Side-chain requirements of a minibinder against a Sulfolobaceae hydrogenase maturation protease

A site that places a β-strand between a hydrophobic helical surface and loops rich in charged residues asks several things of a binder at once. Backbone groups need hydrogen-bonding partners, nonpolar side chains need cover, and charged groups need compensation for any water they give up. The hydrogenase maturation protease from Sulfolobaceae presented such a site to a 91-residue minibinder. Every structure and every effect on binding described here came from computation rather than from experiment.

Target sequence: MKVAIVGVGNRLMGDDGFGSCLAEIIKDNTLGAEVIDLDTSNLLNIDINKYDIVVLLDIANIDSEYGIYEVKRSSDYDFSLHDLGLNLVLKLYEDKKFYVVACKPYIVDINFRLSEECINRMVKLFPIFKLFMEKFGVKINLEVSDIEKLVKEKCLNILEDK

Starting binder sequence: GSELLVSQRYFFAAPYRGKYILFVTDLIIRREGDVKKVRLRVEMLTGGPGPDPSRTVDLQFPATTSRKEIMAAVEEAKNRLAAELLPLLDQ

This is the structural model for those sequences.
Amino acid sequence: MKVAIVGVGNRLMGDDGFGSCLAEIIKDNTLGAEVIDLDTSNLLNIDINKYDIVVLLDIANIDSEYGIYEVKRSSDYDFSLHDLGLNLVLKLYEDKKFYVVACKPYIVDINFRLSEECINRMVKLFPIFKLFMEKFGVKINLEVSDIEKLVKEKCLNILEDK
Amino acid sequence: GSELLVSQRYFFAAPYRGKYILFVTDLIIRREGDVKKVRLRVEMLTGGPGPDPSRTVDLQFPATTSRKEIMAAVEEAKNRLAAELLPLLDQ
Repeated sequence: MKVAIVGVGNRLMGDDGFGSCLAEIIKDNTLGAEVIDLDTSNLLNIDINKYDIVVLLDIANIDSEYGIYEVKRSSDYDFSLHDLGLNLVLKLYEDKKFYVVACKPYIVDINFRLSEECINRMVKLFPIFKLFMEKFGVKINLEVSDIEKLVKEKCLNILEDK
Repeated sequence: GSELLVSQRYFFAAPYRGKYILFVTDLIIRREGDVKKVRLRVEMLTGGPGPDPSRTVDLQFPATTSRKEIMAAVEEAKNRLAAELLPLLDQ
């Protein structure tokens, strides 16, 4: 069973950087999955056929502060995903399983960092995300106590350029 | 008829006896005339060899009830069903 964890989002737009940031944080500490920081690129740039399971890290307009959702081909009732490529990918790859690990954004505006609210939501989400990934044989060798430090180390350096 | 408003499968964890226990939740909300009907199924993911235990509840609201109010009731019901399922780990 082949698994991809794909972080998406624009780090120059505040909390829209959540998924890309989390992907970078876990990239060097994840076993059993390929971790891809897609940033603002389209999902169609990934060879989806390589994987049985694709886990997207992204912000979403969801009812809770954070959550983990299965993405269904019937998209009319899903929380809003901003990635224009996702609908096409779901249509092209009906035999694959897609999940979204989502944070509800607090600020989506020109900003070089995640809001403190988004960081707190990421911290709360992380143990659940770690446990969820274990179902697929994927081990993330980080603790929740590491997340806030790693956000400062890995995400801020990307936000200094336009 | 019947109009599908929400169809979600989502995951959460609850602490129990010093460990986190993972659950999956299936939520369906349909509008049928002047009511909205909710079916919520919560399954505890034990990792054991047998089928995972689950509980289902049906809720109903006036069709004018906001999504926010319905989702708050769903959250409360989800937590209640998880609380009913967790002691099964002791059997």

In the starting design, the binder's first strand paired with a target strand, through backbone hydrogen bonds from binder R9 and F11 to target E70 and I68, respectively. Side chains from the binder's sheet met the target helix bearing I128, L131, F132 and K135, while the binder's first helix reached target D63. Each variant carried one swap and was compared with the incumbent, the best design up to that point.

The swap Y20L, on the binder's second strand, was predicted to boost binding. The tyrosine had only grazed target L131, whereas the leucine settled against both P127 and L131. A compact, branched side chain probably fitted this nonpolar stretch of helix better than a long ring ending in a hydroxyl. This variant became the incumbent.

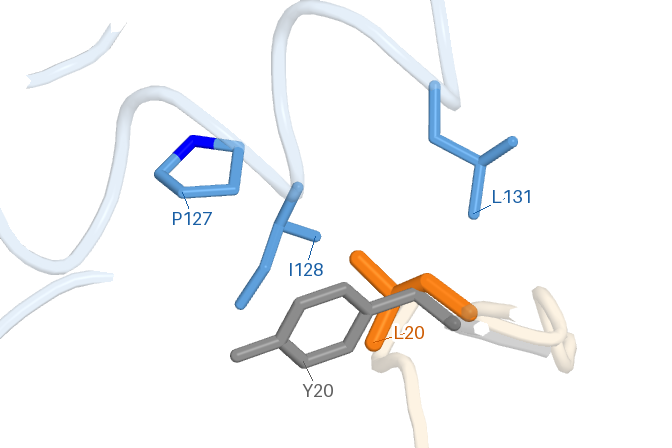
The binder swap Y20L near target P127, I128 and L131, with the old side chain in gray, the new one in orange and target residues in blue. Each close-up shows one of several predicted models, with close polar atoms joined by dashes; a bond that most other predictions lack is treated as absent in the text.

In the binder's first helix, M71K was predicted to diminish binding. Methionine had rested against target D63, and lysine gave up that contact for a salt bridge with target D78. Charge pairs near solvent often yield little net benefit, so the new one may not have repaid the lost packing. M71 was retained.

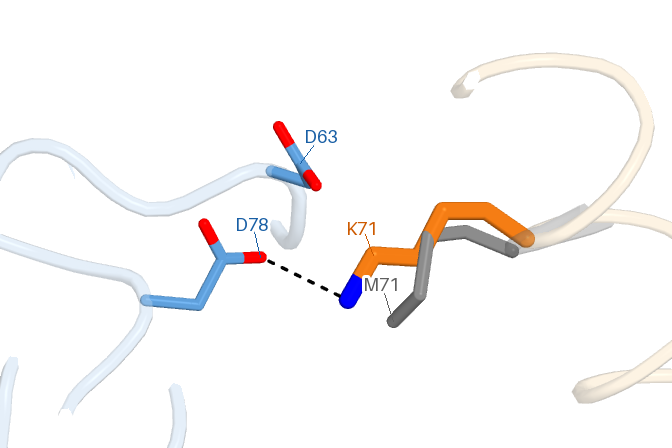
The binder swap M71K, with target D63 and D78.

F11I, on the binder's first strand, was predicted to diminish binding sharply. Phenylalanine had lain against target I68, Y99 and F132, linking strand and helix residues in a hydrophobic cluster. Isoleucine preserved the backbone hydrogen bond to I68 and still touched I68 and F132, but it no longer reached Y99. A new contact between binder L20 and target I128 did not make up the difference, and the incumbent stood.

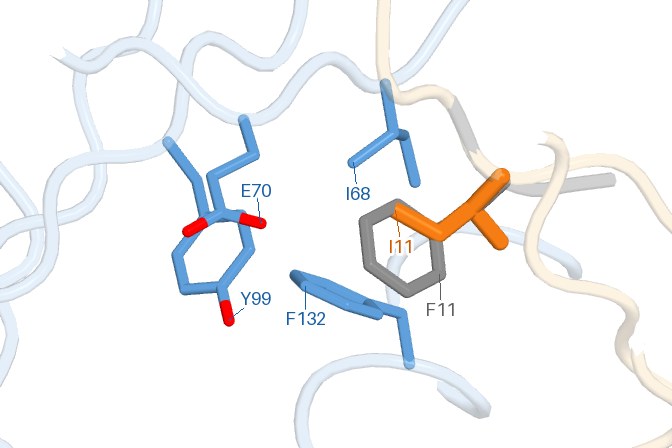
The binder swap F11I among target I68, E70, Y99 and F132.

Leucine at the same position, F11L, was also predicted to diminish binding greatly. It kept the same contacts as isoleucine and likewise missed target Y99, while binder L22 lost its hold on target K135. Since leucine branches farther from the backbone than isoleucine, the shared defect was more plausibly the missing aromatic ring than the position of the branch. F11 stayed.

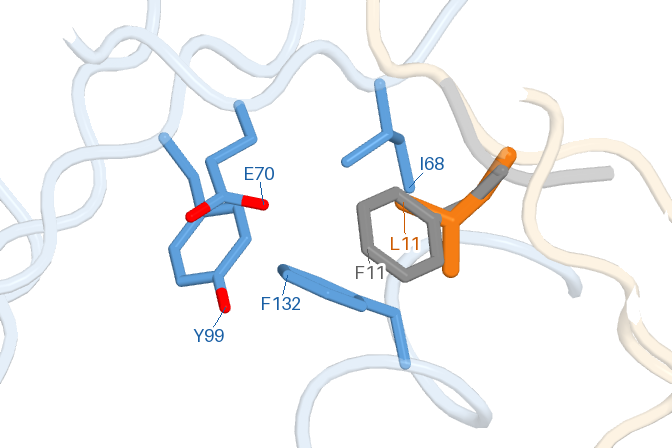
The binder swap F11L among target I68, E70, Y99 and F132.

With M71F, in the binder's first helix, predicted binding was essentially unchanged. Phenylalanine leaned on target D63 as methionine had. Taken with the lysine variant, this suggested that a bulky nonpolar side chain beside D63 sufficed, whether flexible or aromatic. The swap was not carried forward.

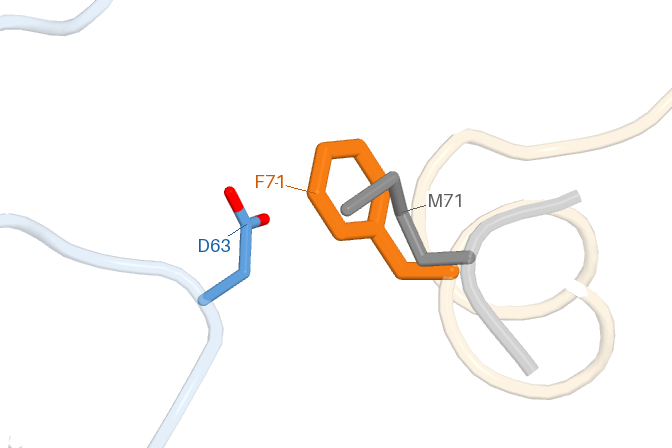
The binder swap M71F beside target D63.

S7D, near the beginning of the binder's first strand, was predicted to boost binding. Serine had made only glancing contact with target D76. Aspartate formed a salt bridge with target K72 and lay against S74, to which it also hydrogen-bonded. Its carboxylate appeared well matched to a part of the loop that offered a positive charge next to a hydroxyl donor. The new incumbent carried both Y20L and S7D.

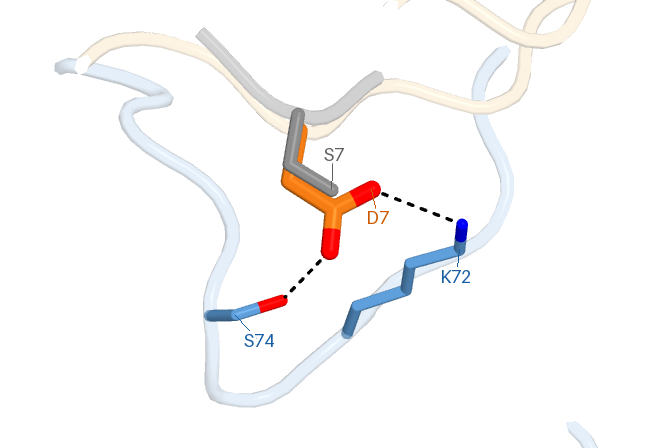
The binder swap S7D, with target K72 and S74.

The swap R67Y, in the binder's first helix, was predicted to diminish binding severely. In the incumbent, arginine formed salt bridges with target D63 and D76, whereas tyrosine offered only a hydrogen bond to D63. Binder V6 and Q8 also lost their contacts with D76, and binder M71 came away from D63. A neutral ring presumably could not replace a positive charge between these acidic loop residues, and R67 was kept.

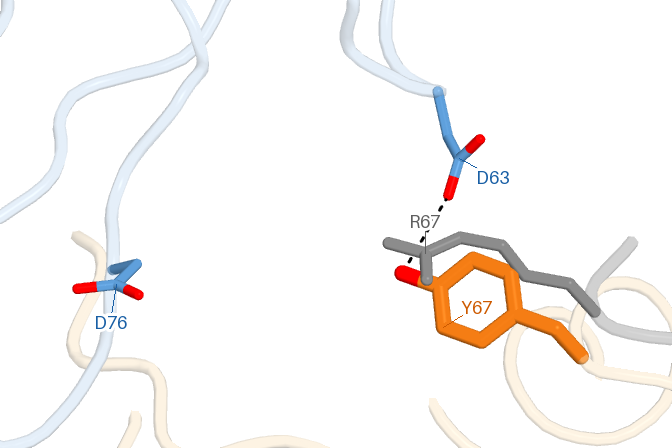
The binder swap R67Y, with target D63 and D76.

When F11I was made again, now in the incumbent containing D7, it was predicted to diminish binding, plainly though less steeply than before. Isoleucine once more held the backbone hydrogen bond and the contacts with target I68 and F132 while losing Y99. The added loop contacts apparently did not remove the need for the ring, so the swap was set aside.

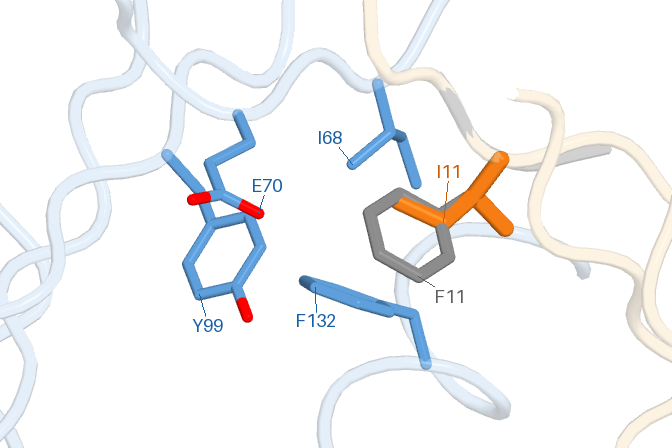
The binder swap F11I in the D7 background, with target I68, E70, Y99 and F132.

Removing a hydroxyl from the binder's first strand through Y10F left predicted binding about where it was. Either ring lay against target Y69, which suggested that this contact did not depend on the hydroxyl. Elsewhere, binder V6 and Q8 lost their contacts with target D76, and binder D7 lost its hydrogen bond to target S74, without evident cost. The incumbent kept Y10.

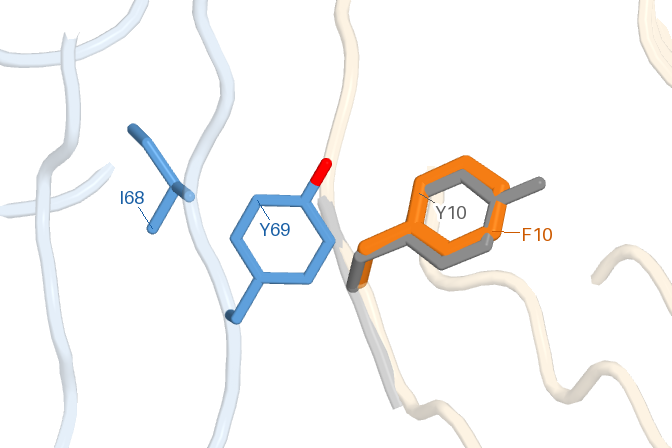
The binder swap Y10F beside target I68 and Y69.

On the binder's second strand, L22F was predicted to diminish binding by a wide margin. Leucine had touched target L131 and K135, and phenylalanine added I128 and F132 to these, while binder L20 lost contact with target P127. The larger ring may have crowded the space between sheet and helix and displaced its neighbor, although the contacts alone did not explain so large a penalty. L22 remained.

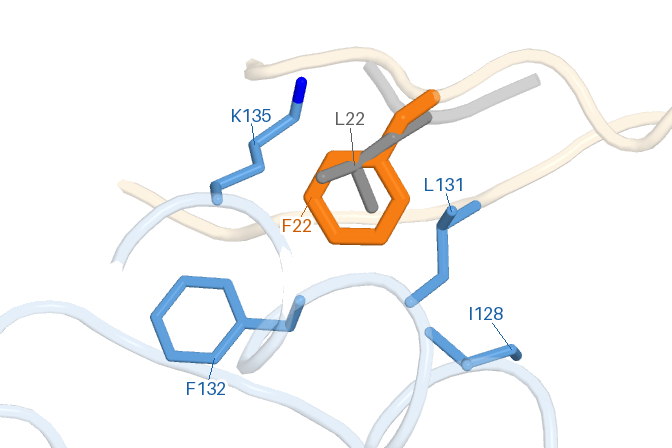
The binder swap L22F against target I128, L131, F132 and K135.

F12L, on the binder's first strand, was predicted to diminish binding. Phenylalanine had merely brushed target I128, and leucine made no lasting contact with the target. So small a change at the interface gave no clear explanation, though the ring may have helped support the binder's own fold. The variant was dropped.

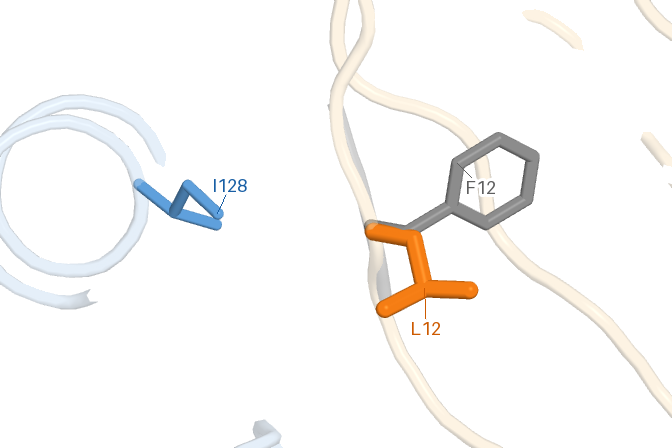
The binder swap F12L near target I128.

Shortening a first-strand side chain with R9A was predicted to diminish binding. The binder's arginine had formed a salt bridge with target E70 and lain along E70 and K72, whereas alanine retained only the backbone hydrogen bond to E70. Contacts from binder V6 and Q8 to target D76, and from binder L22 to target K135, also disappeared. The arginine side chain thus seemed to reinforce the strand pairing, and it was retained.

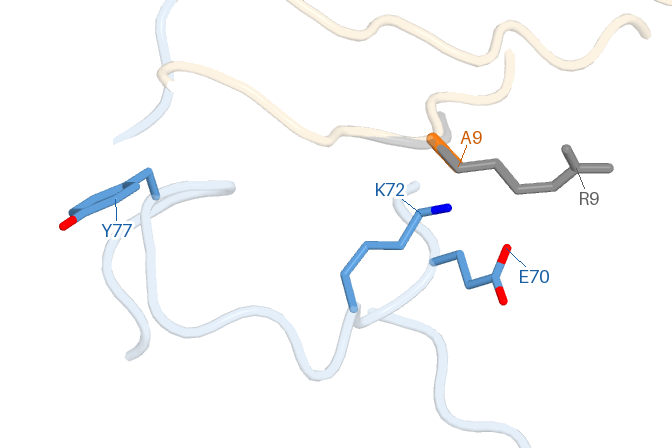
The binder swap R9A, with target E70, K72 and Y77.

D7F, on the same binder strand, was predicted to diminish binding strongly. The salt bridge to target K72 and the contacts with S74 vanished, leaving a ring that scarcely met target D76, and binder V6 no longer rested on D76. As neither serine nor phenylalanine matched aspartate, this position appeared to reward negative charge rather than bulk. D7 stayed in place.

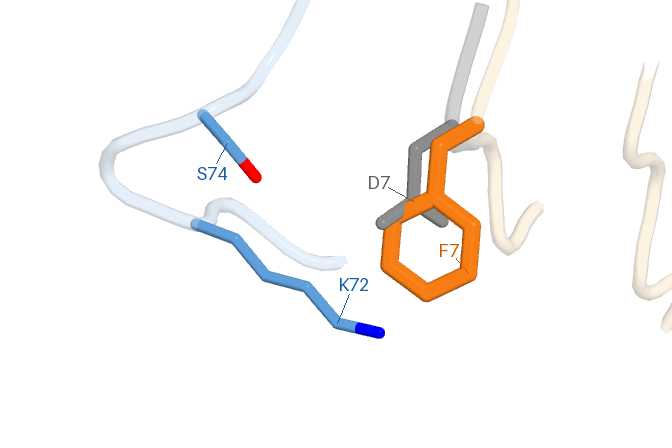
The binder swap D7F, with target K72 and S74.

Cutting binder F11 back to a methyl group, F11A, was predicted to diminish binding heavily. Alanine kept the backbone hydrogen bond to target I68 and a contact with F132, but its side chain reached neither I68 nor Y99. Strand pairing had survived every swap at this position, so the penalties most likely arose from incomplete filling of the hydrophobic cluster. The incumbent was unchanged.

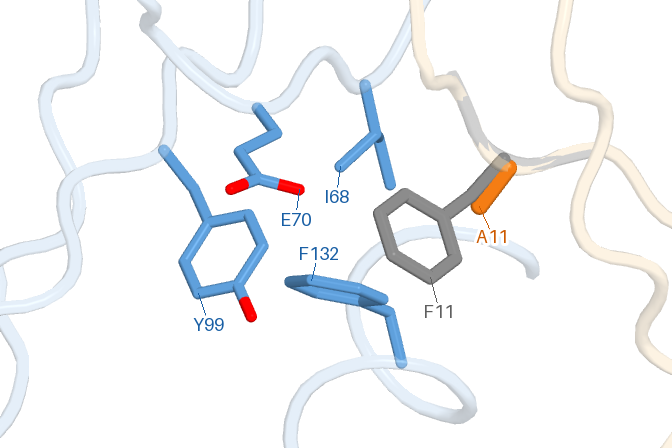
The binder swap F11A among target I68, E70, Y99 and F132.

D58E, on the binder's fourth strand, made no appreciable difference to predicted binding. Neither residue had a persistent contact with the target, and the swap preserved the charge while adding only a methylene group. It was not adopted.

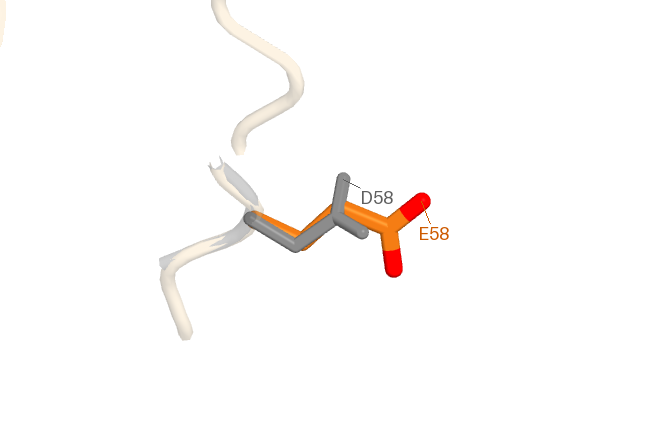
The binder swap D58E, with no target residue close enough to be drawn.

The best design overall therefore differed from the start by Y20L and S7D. Together these swaps were predicted to boost binding greatly, and the resulting interface was modelled with confidence.

Final binder sequence: GSELLVDQRYFFAAPYRGKLILFVTDLIIRREGDVKKVRLRVEMLTGGPGPDPSRTVDLQFPATTSRKEIMAAVEEAKNRLAAELLPLLDQ

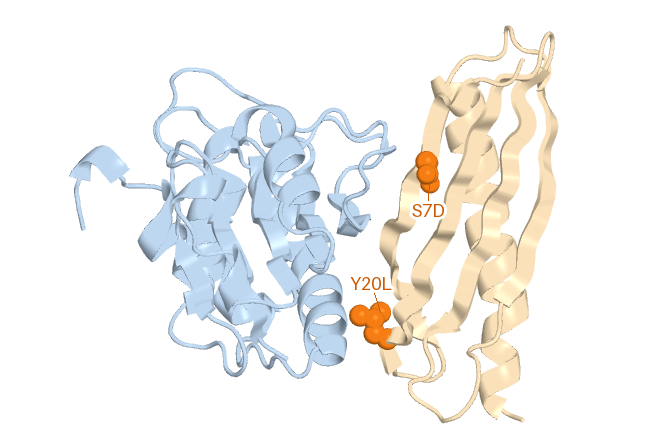
The whole final complex, with the target in pale blue, the binder in pale orange and the changed binder side chains, D7 and L20, as orange spheres.

The predictions favored a binder that paired its first strand with target I68 and E70 and placed phenylalanine at position 11, within reach of target I68, Y99 and F132. Against the target helix they favored leucines at binder positions 20 and 22, accompanied by A13 and L45, which were not varied. The polar part of the site called for complementary charges on the binder: aspartate at 7 for target K72 and neighboring S74, arginine at 9 for target E70, and arginine at 67 for target D63 and D76. Binder position 10 accepted tyrosine or phenylalanine, position 71 accepted methionine or phenylalanine, and position 12 preferred phenylalanine to leucine despite little contact. The changes to avoid, by these predictions, were smaller aliphatic residues at 11, phenylalanine at 22, lysine at 71, and loss of the charge at 7, 9 or 67.